Client: The target is a DUF1840 domain-containing protein from Paraburkholderia: MLVTFRSPASPDVIMLKNLAQYLLGLIGKHLETIGVIQHAELSRAINRLETAISEEAQADVALESLYHVPDAHGHTTGEDHRGLAQRAWPLLDMMREASRQNVDIIWGL

The starting nanobody, numbered sequentially rather than by an antibody scheme, is: QLQLVESGGGLVQAGGSMRLSCAASRNIISFVIGWHRQAPGKQRELVAKIDSDGTEYADSVKGRFTISRDNTKNTVYLQMNSLKVEDTAVYYCAAVDKKKLRSYWGQGTQVTVSS

Modelled complex:
């Protein structure tokens, strides 16, 4: 099941429900049938998402150093095995542009 | 360009009933209208929505709350029955314009449920 994020500032961002739920949870929101990231929330939400990305990247470096495992992410064939930074990038970019233009992000339309 | 004004909140005993109103400054037939609530220290959550396709409710309020609208008065209602202390929150009316990708929010009305 797909979730579509929409904003006047950006093209639509589409992702699987599980990823949408995870990313929204990182910024302190629930995935509801319709929801809004208001422009006033965006600075805080961006900071939270950026922090989560940085923490995952540091954990991955530590895992590679300790176990000499070159790909710590995504071992499932046909699944998205990208790190959080790559998987979150389209929404993070949307959030940054919406913040710059002082507009909302809406999902579930 | 769209103003929403909530009314009807206040103090009520657990088990009681209350009706919230959301008056819109213009016709709202084409909007997705929702009631949201935010309890102290919690994230704002969708409680109920109404659009041209029908109504939906959060699991926590199903069977107790009813959203309805009167398009001749540009008003949306939330009838809240069998109120519980955990229903205590600020309740916000929100409208989403699907074409313009824009949300409009009221300033909220406090609902306090005492035991």
């Amino acid at each position: 099941m797909l979730v579509t994020f929409r904003s006047p500032a950006s093209p639509d961002v589409i992702m699987l429900k599980n990823l949408a739920q995870y990313l929204l949870g990182l910024i302190g929101k629930h995935l509801e049938t319709i929801g809004v990231i208001q422009h006033a929330e965006l600075s805080r939400a961006i900071n939270r998402l950026e922090t989560a990305i940085s923490e995952e990247a540091q954990a991955d470096v530590a895992l590679e150093s300790l176990y000499h495992v070159p790909d710590a992410h995504g071992h499932t064939t046909g699944e998205d095995h990208r790190g959080l930074a790559q998987r979150a990038w389209p929404l993070l970019d949307m959030m940054r542009e919406a913040s710059r233009q002082n507009v909302d992000i809406i999902w579930g339309l | 360009q769209l103003q929403l004004v909530e009314s009807g909140g206040g103090l009520v005993q657990a088990g009681g009933s209350m009706r919230l109103s959301c008056a819109a400054s213009r016709n709202i037939i084409s909007f997705v209208i929702g009631w949201h609530r935010q309890a102290p220290g919690k994230q704002r959550e969708l409680v109920a929505k109404i659009d041209s396709d029908g109504t939906e409710y959060a699991d926590s309020v199903k069977g107790r709350f009813t959203i309805s609208r009167d398009n001749t008065k540009n008003t949306v209602y939330l009838q809240m029955n069998s109120l519980k202390v955990e229903d205590t929150a600020v309740y916000y009316c929100a409208a989403v314009d699907k074409k313009k990708l824009r949300s409009y929010w009221g300033q909220g009305t406090q609902v306090t449920v005492s035991s």

Consultant: All the structures and changes in binding here are computed predictions, not measurements.

Client: Does S103R improve binding to the target?

Consultant: No, predicted binding is far worse. Ser103, in the binder's CDR3, rests against the target's Val36 and hydrogen-bonds to its Asp104. The arginine mutant has no reliable placement on the target. Arginine could in principle pair with aspartate, but it is probably too long for this spot.

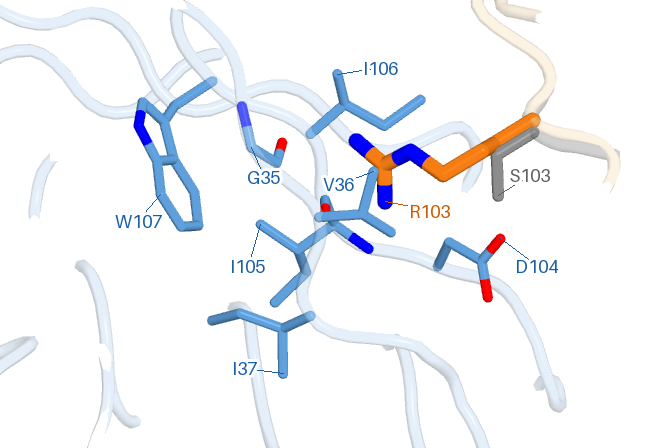
S103R overlaid on the starting pose near target Val36 and Asp104, with the old side chain gray, the new one orange and target residues blue. Dashes in these pictures mark polar contacts in a single prediction; some don't hold up in repeat predictions, and the text doesn't count them.

Client: What is the expected outcome of L101E?

Consultant: Probably much weaker binding. Leu101 in CDR3 lies against the target's Arg6, Ser7 and Pro8, and with glutamate no convincing complex emerges. A possible salt bridge to that arginine apparently cannot replace leucine's nonpolar packing.

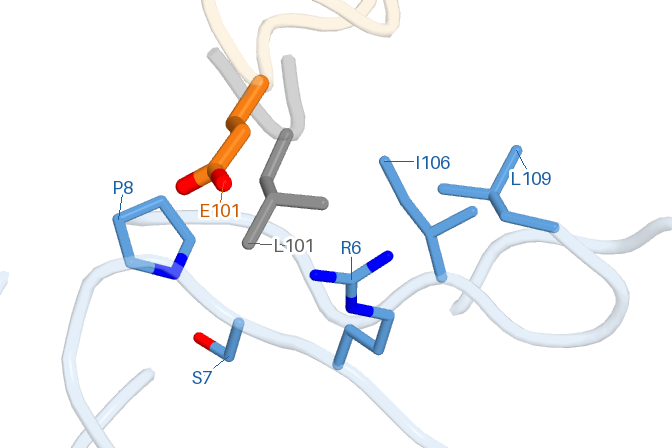
L101E overlaid on the starting pose beside target Arg6, Ser7 and Pro8.

Client: Does L101Y loosen the binder's hold?

Consultant: Yes, the modelled hold is greatly reduced. Tyrosine offers plenty of nonpolar surface to the same patch, yet the docking becomes uncertain. That suggests leucine's size and shape matter too.

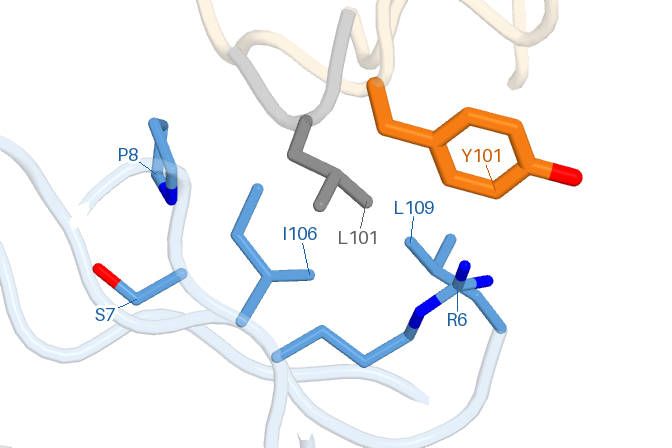
L101Y overlaid on the starting pose beside target Arg6, Ser7 and Pro8.

Client: Is the S103Y mutant a poorer binder than the current lead?

Consultant: Yes, it is predicted to be far poorer, with no dependable binding arrangement. Tyrosine keeps a hydroxyl, but at the end of a large ring, so it probably cannot reproduce serine's close bond to the target's Asp104.

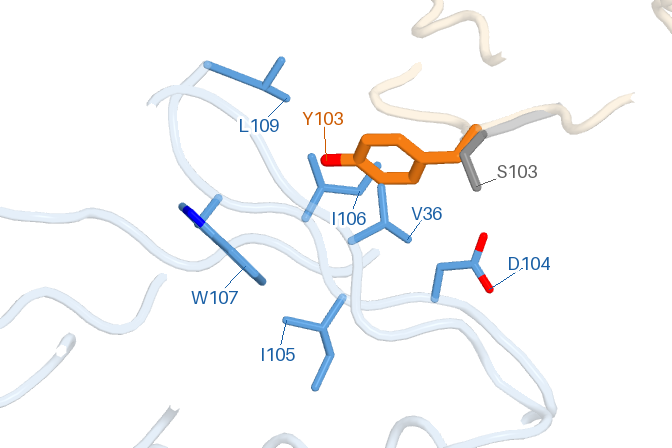
S103Y overlaid on the starting pose near target Val36, Asp104 and Ile106.

Client: Do E56N and S103V together improve binding?

Consultant: No, computed binding is much worse. Glu56 in CDR2 only grazes the target's Thr33, and neither new residue can be placed with confidence. Valine lacks the hydroxyl that Ser103 offers the target's Asp104, which is a plausible cause, but this mutant cannot separate the swaps.

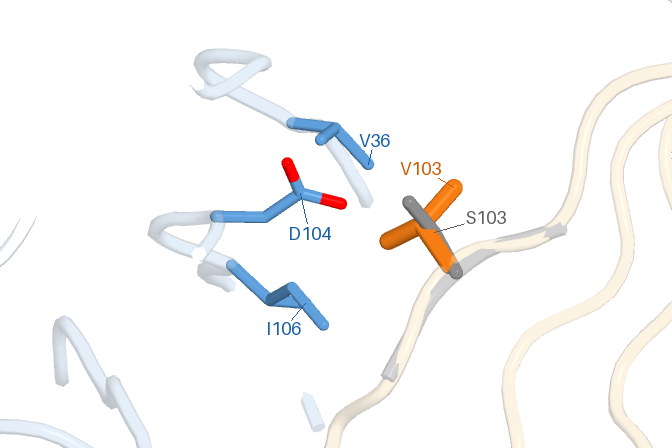
S103V overlaid on the starting pose near target Val36, Asp104 and Ile106.

Client: What should I expect from E56Y?

Consultant: Probably a large loss of binding. A light touch on the target's Thr33 gives way to a complex too uncertain to interpret. The ring may be too bulky, though so faint a contact hardly explains so large a loss.

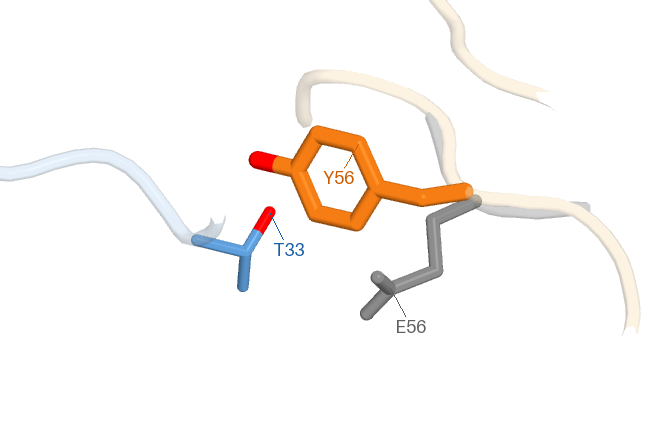
E56Y overlaid on the starting pose beside target Thr33.

Client: Does R102Y weaken the hold on the target?

Consultant: Yes, the predicted hold is much weaker. Arg102 in CDR3 just brushes the target's Ile106. An aromatic ring might seem a good partner for isoleucine, but the mutant has no trustworthy fit, and the contacts do not say why.

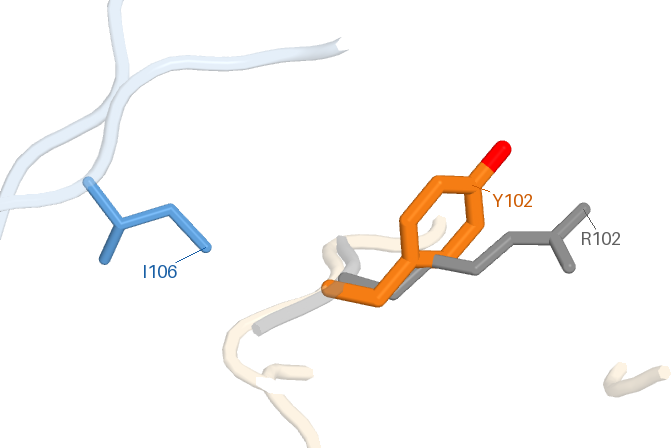
R102Y overlaid on the starting pose beside target Ile106.

Client: Is the R102Q mutant a poorer binder than the current lead?

Consultant: No, it is predicted to bind better, and it replaces the starting design as the current lead. Gln102 still brushes the target's Ile106 and now also its Asp104, while the binder's Glu56 settles against the target's Thr33. A neutral side chain smaller than arginine or tyrosine may help the loop sit well, since its own contacts remain slight.

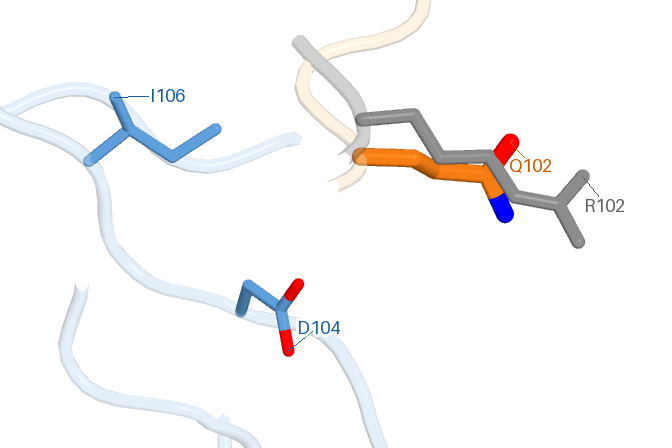
R102Q beside target Asp104 and Ile106.

Client: Does adding L101F and S103D improve binding?

Consultant: No, predicted binding falls sharply, and the binder's position becomes unclear. In the current lead, Ser103 makes both backbone and side-chain hydrogen bonds with the target's Asp104, so aspartate would bring like charges together. Phenylalanine may also fit poorly where Leu101 meets the target's Arg6 to Pro8. Either swap could be responsible.

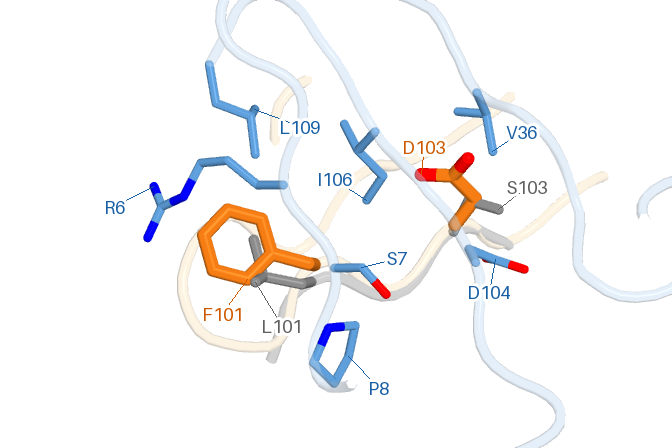
L101F and S103D overlaid on the lead's pose near target Arg6, Pro8, Val36 and Asp104.

Client: What is the expected outcome of V96I with Q102R?

Consultant: Probably greatly diminished binding. Val96 in CDR3 nestles against the target's Ile34, Ile106 and Leu109, and the mutant's contacts cannot be read reliably. Q102R undoes the earlier gain while V96I alters a hydrophobic contact, so the pair alone cannot apportion the loss.

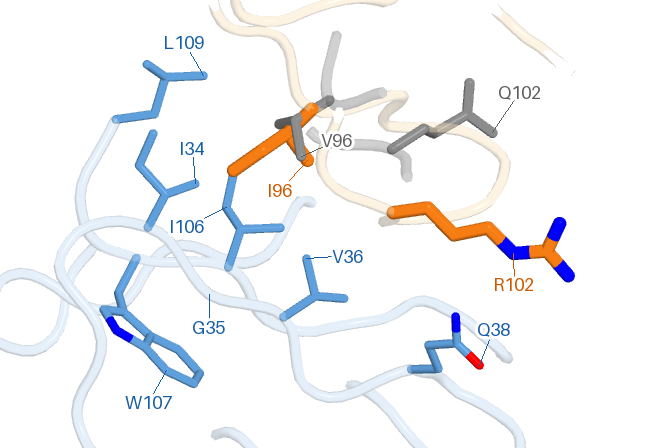
V96I and Q102R near target Ile34, Val36, Ile106 and Leu109.

Client: Do K98Q and L101V reduce the hold?

Consultant: Yes, the computed hold drops steeply, leaving no well-defined complex. Lys98 in CDR3 only skims the target's Leu109, whereas Leu101 sits firmly on its patch. The shorter valine may fail to reach the target's Arg6 to Pro8, but K98Q could also contribute.

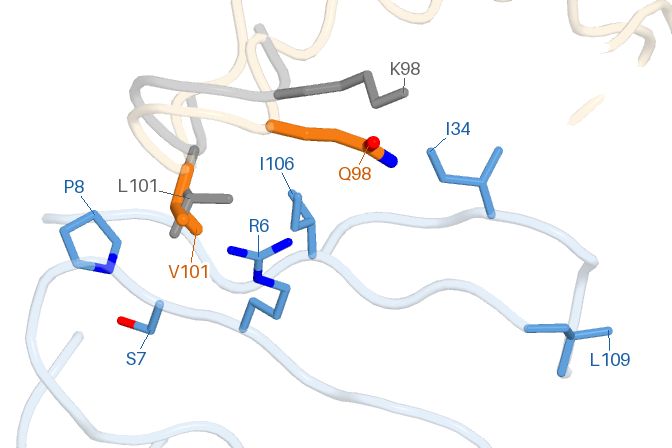
L101V and K98Q near target Arg6, Ser7, Pro8 and Leu109.

Client: Is the mutant with V96I alone a poorer binder than the current lead?

Consultant: Yes, far poorer in the prediction. Even with the binder's Gln102 retained, one extra carbon leaves the docking unresolved. Isoleucine is chemically suited to the target's Ile34, Ile106 and Leu109, so its particular branched shape may be the trouble.

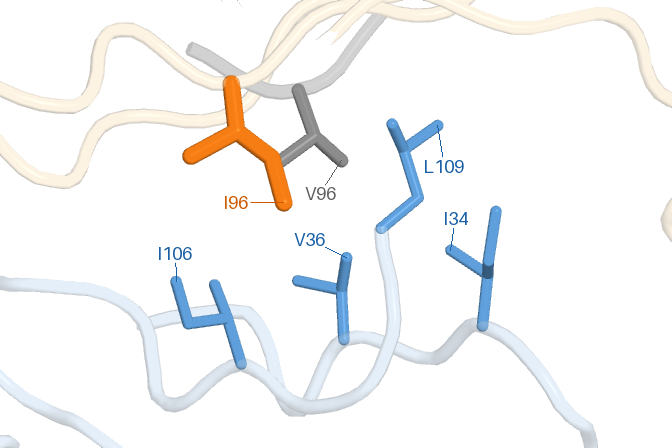
V96I among target Ile34, Val36, Ile106 and Leu109.

Client: Do I33V and E56N together improve binding?

Consultant: Yes, predicted binding improves, and both join R102Q in the current lead. The binder's position 33, in CDR1, makes no steady target contact with either side chain. Asn56 lies against the target's Thr33, as glutamate does. A short neutral amide may suit threonine, or Val33 may adjust the nanobody internally, so neither swap gets sole credit. The result does cast more suspicion on S103V in the earlier pairing with E56N.

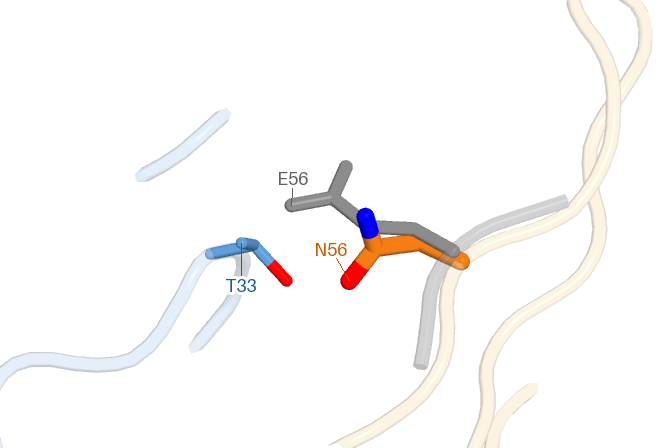
E56N beside target Thr33.

Client: What is the likely outcome of N56L?

Consultant: Binding is expected to be much weaker. Leucine still touches the target's Thr33, but the binder's Val96 loses contact with the target's Ile34. Leucine is close to asparagine in size and has no side-chain hydrogen bonding, so a compact polar group here may help keep the binder aligned.

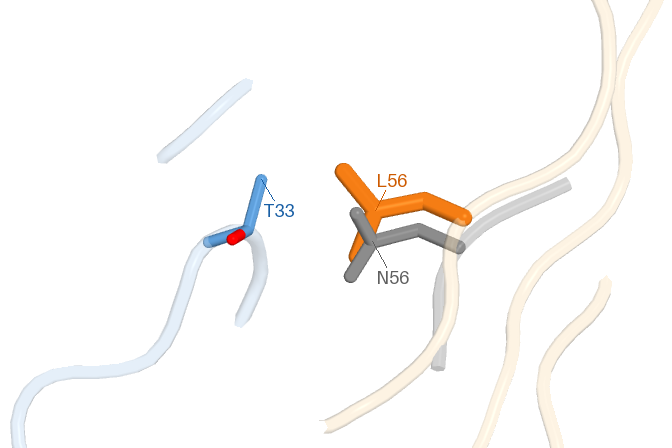
N56L beside target Thr33.

Client: Does L101Q loosen the hold?

Consultant: Yes, the modelled hold is far weaker, with no credible placement. Glutamine avoids both glutamate's charge and tyrosine's ring, yet it also fails to replace leucine against the target's Arg6, Ser7 and Pro8. That patch seems to need both nonpolar character and a particular size.

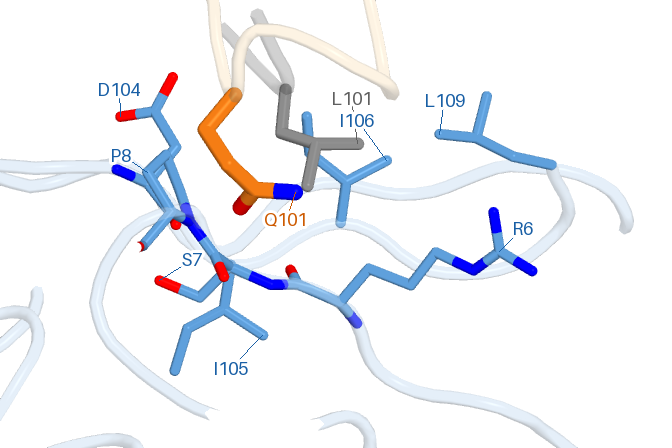
L101Q overlaid on the lead's pose beside target Arg6, Ser7 and Pro8.

Client: Is the V32M mutant a poorer binder than the current lead?

Consultant: Yes, it is predicted to be much poorer. Val32 in CDR1 rests on the target's Ile34. Methionine keeps that contact and also reaches the target's Leu109, but the binder's Lys49 and Val96 both come away from Ile34. The longer side chain probably gains its contact by displacing its neighbours.

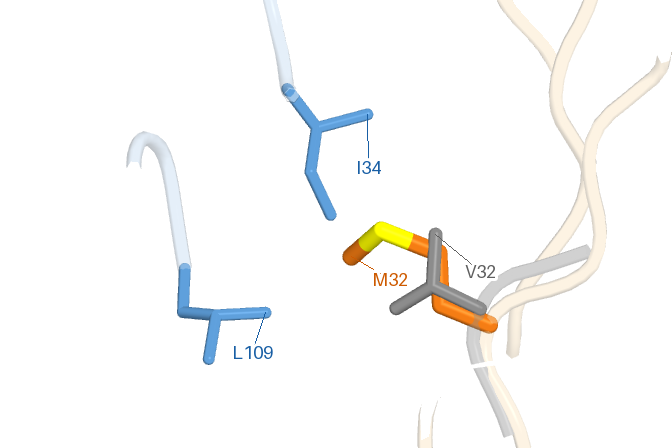
V32M beside target Ile34 and Leu109.

Client: Does V96Y improve binding?

Consultant: Yes, computed binding improves, and the swap is kept. Tyr96 retains the target's Ile34 and Ile106 and trades its Leu109 for Val36, which the binder's Ser103 no longer touches. Given the isoleucine result, added bulk alone is an unlikely explanation. A flat ring may spread across this hydrophobic surface in a way that a branched chain cannot.

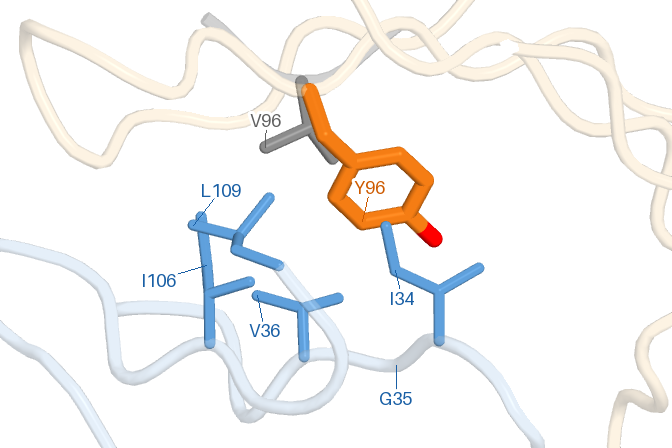
V96Y among target Ile34, Val36, Ile106 and Leu109.

Client: Which design is best overall?

Consultant: The one carrying I33V, E56N, V96Y and R102Q, which has a confidently modelled interface and is predicted to bind far better than the start: QLQLVESGGGLVQAGGSMRLSCAASRNIISFVVGWHRQAPGKQRELVAKIDSDGTNYADSVKGRFTISRDNTKNTVYLQMNSLKVEDTAVYYCAAYDKKKLQSYWGQGTQVTVSS

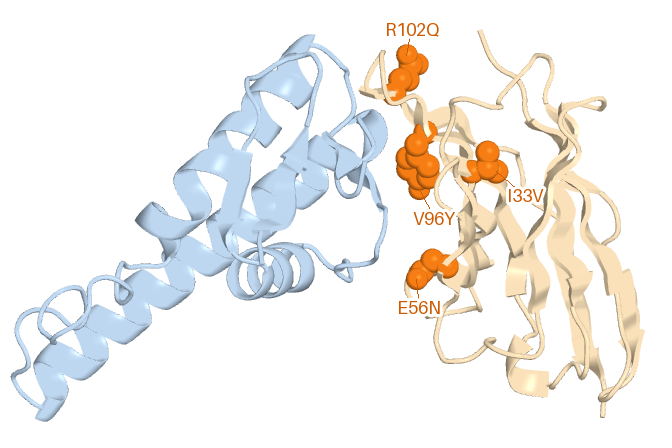
The whole final complex, with the target pale blue, the binder pale orange and the side chains that differ from the start as orange spheres.

Client: What does this target want from a binder?

Consultant: The predictions favor closely fitted cover for the target's hydrophobic Ile34, Val36 and Ile106. The binder's Tyr96 spans them, its Val32, Leu46 and Lys49 gather on the target's Ile34, and its Trp105 lies on the target's Val36 and Gln38. Leucine at binder position 101 is preferred against the target's Arg6 to Pro8.

Around that core, they favor small polar side chains: the binder's Ser103 hydrogen-bonds to the target's Asp104, and its Asn56 to the target's Thr33. Glutamine is the best residue tried at binder position 102. The framework adds hydrogen bonds from Gln43 to the target's Gly28 and His30, from Leu46 through the backbone to its Glu32, and from Arg44 to its Gln38, although that arginine sits near the target's like-charged Lys29. No mutant tests those framework positions.

On the binder, the predictions argue against bulky replacements for Ser103, polar residues or tyrosine at 101, leucine or tyrosine at 56, tyrosine at 102, methionine at 32 and isoleucine at 96. They give no support to adding a charge merely because an opposite one lies nearby, and they favor an added ring only at 96, where it lies across the target's hydrophobic patch.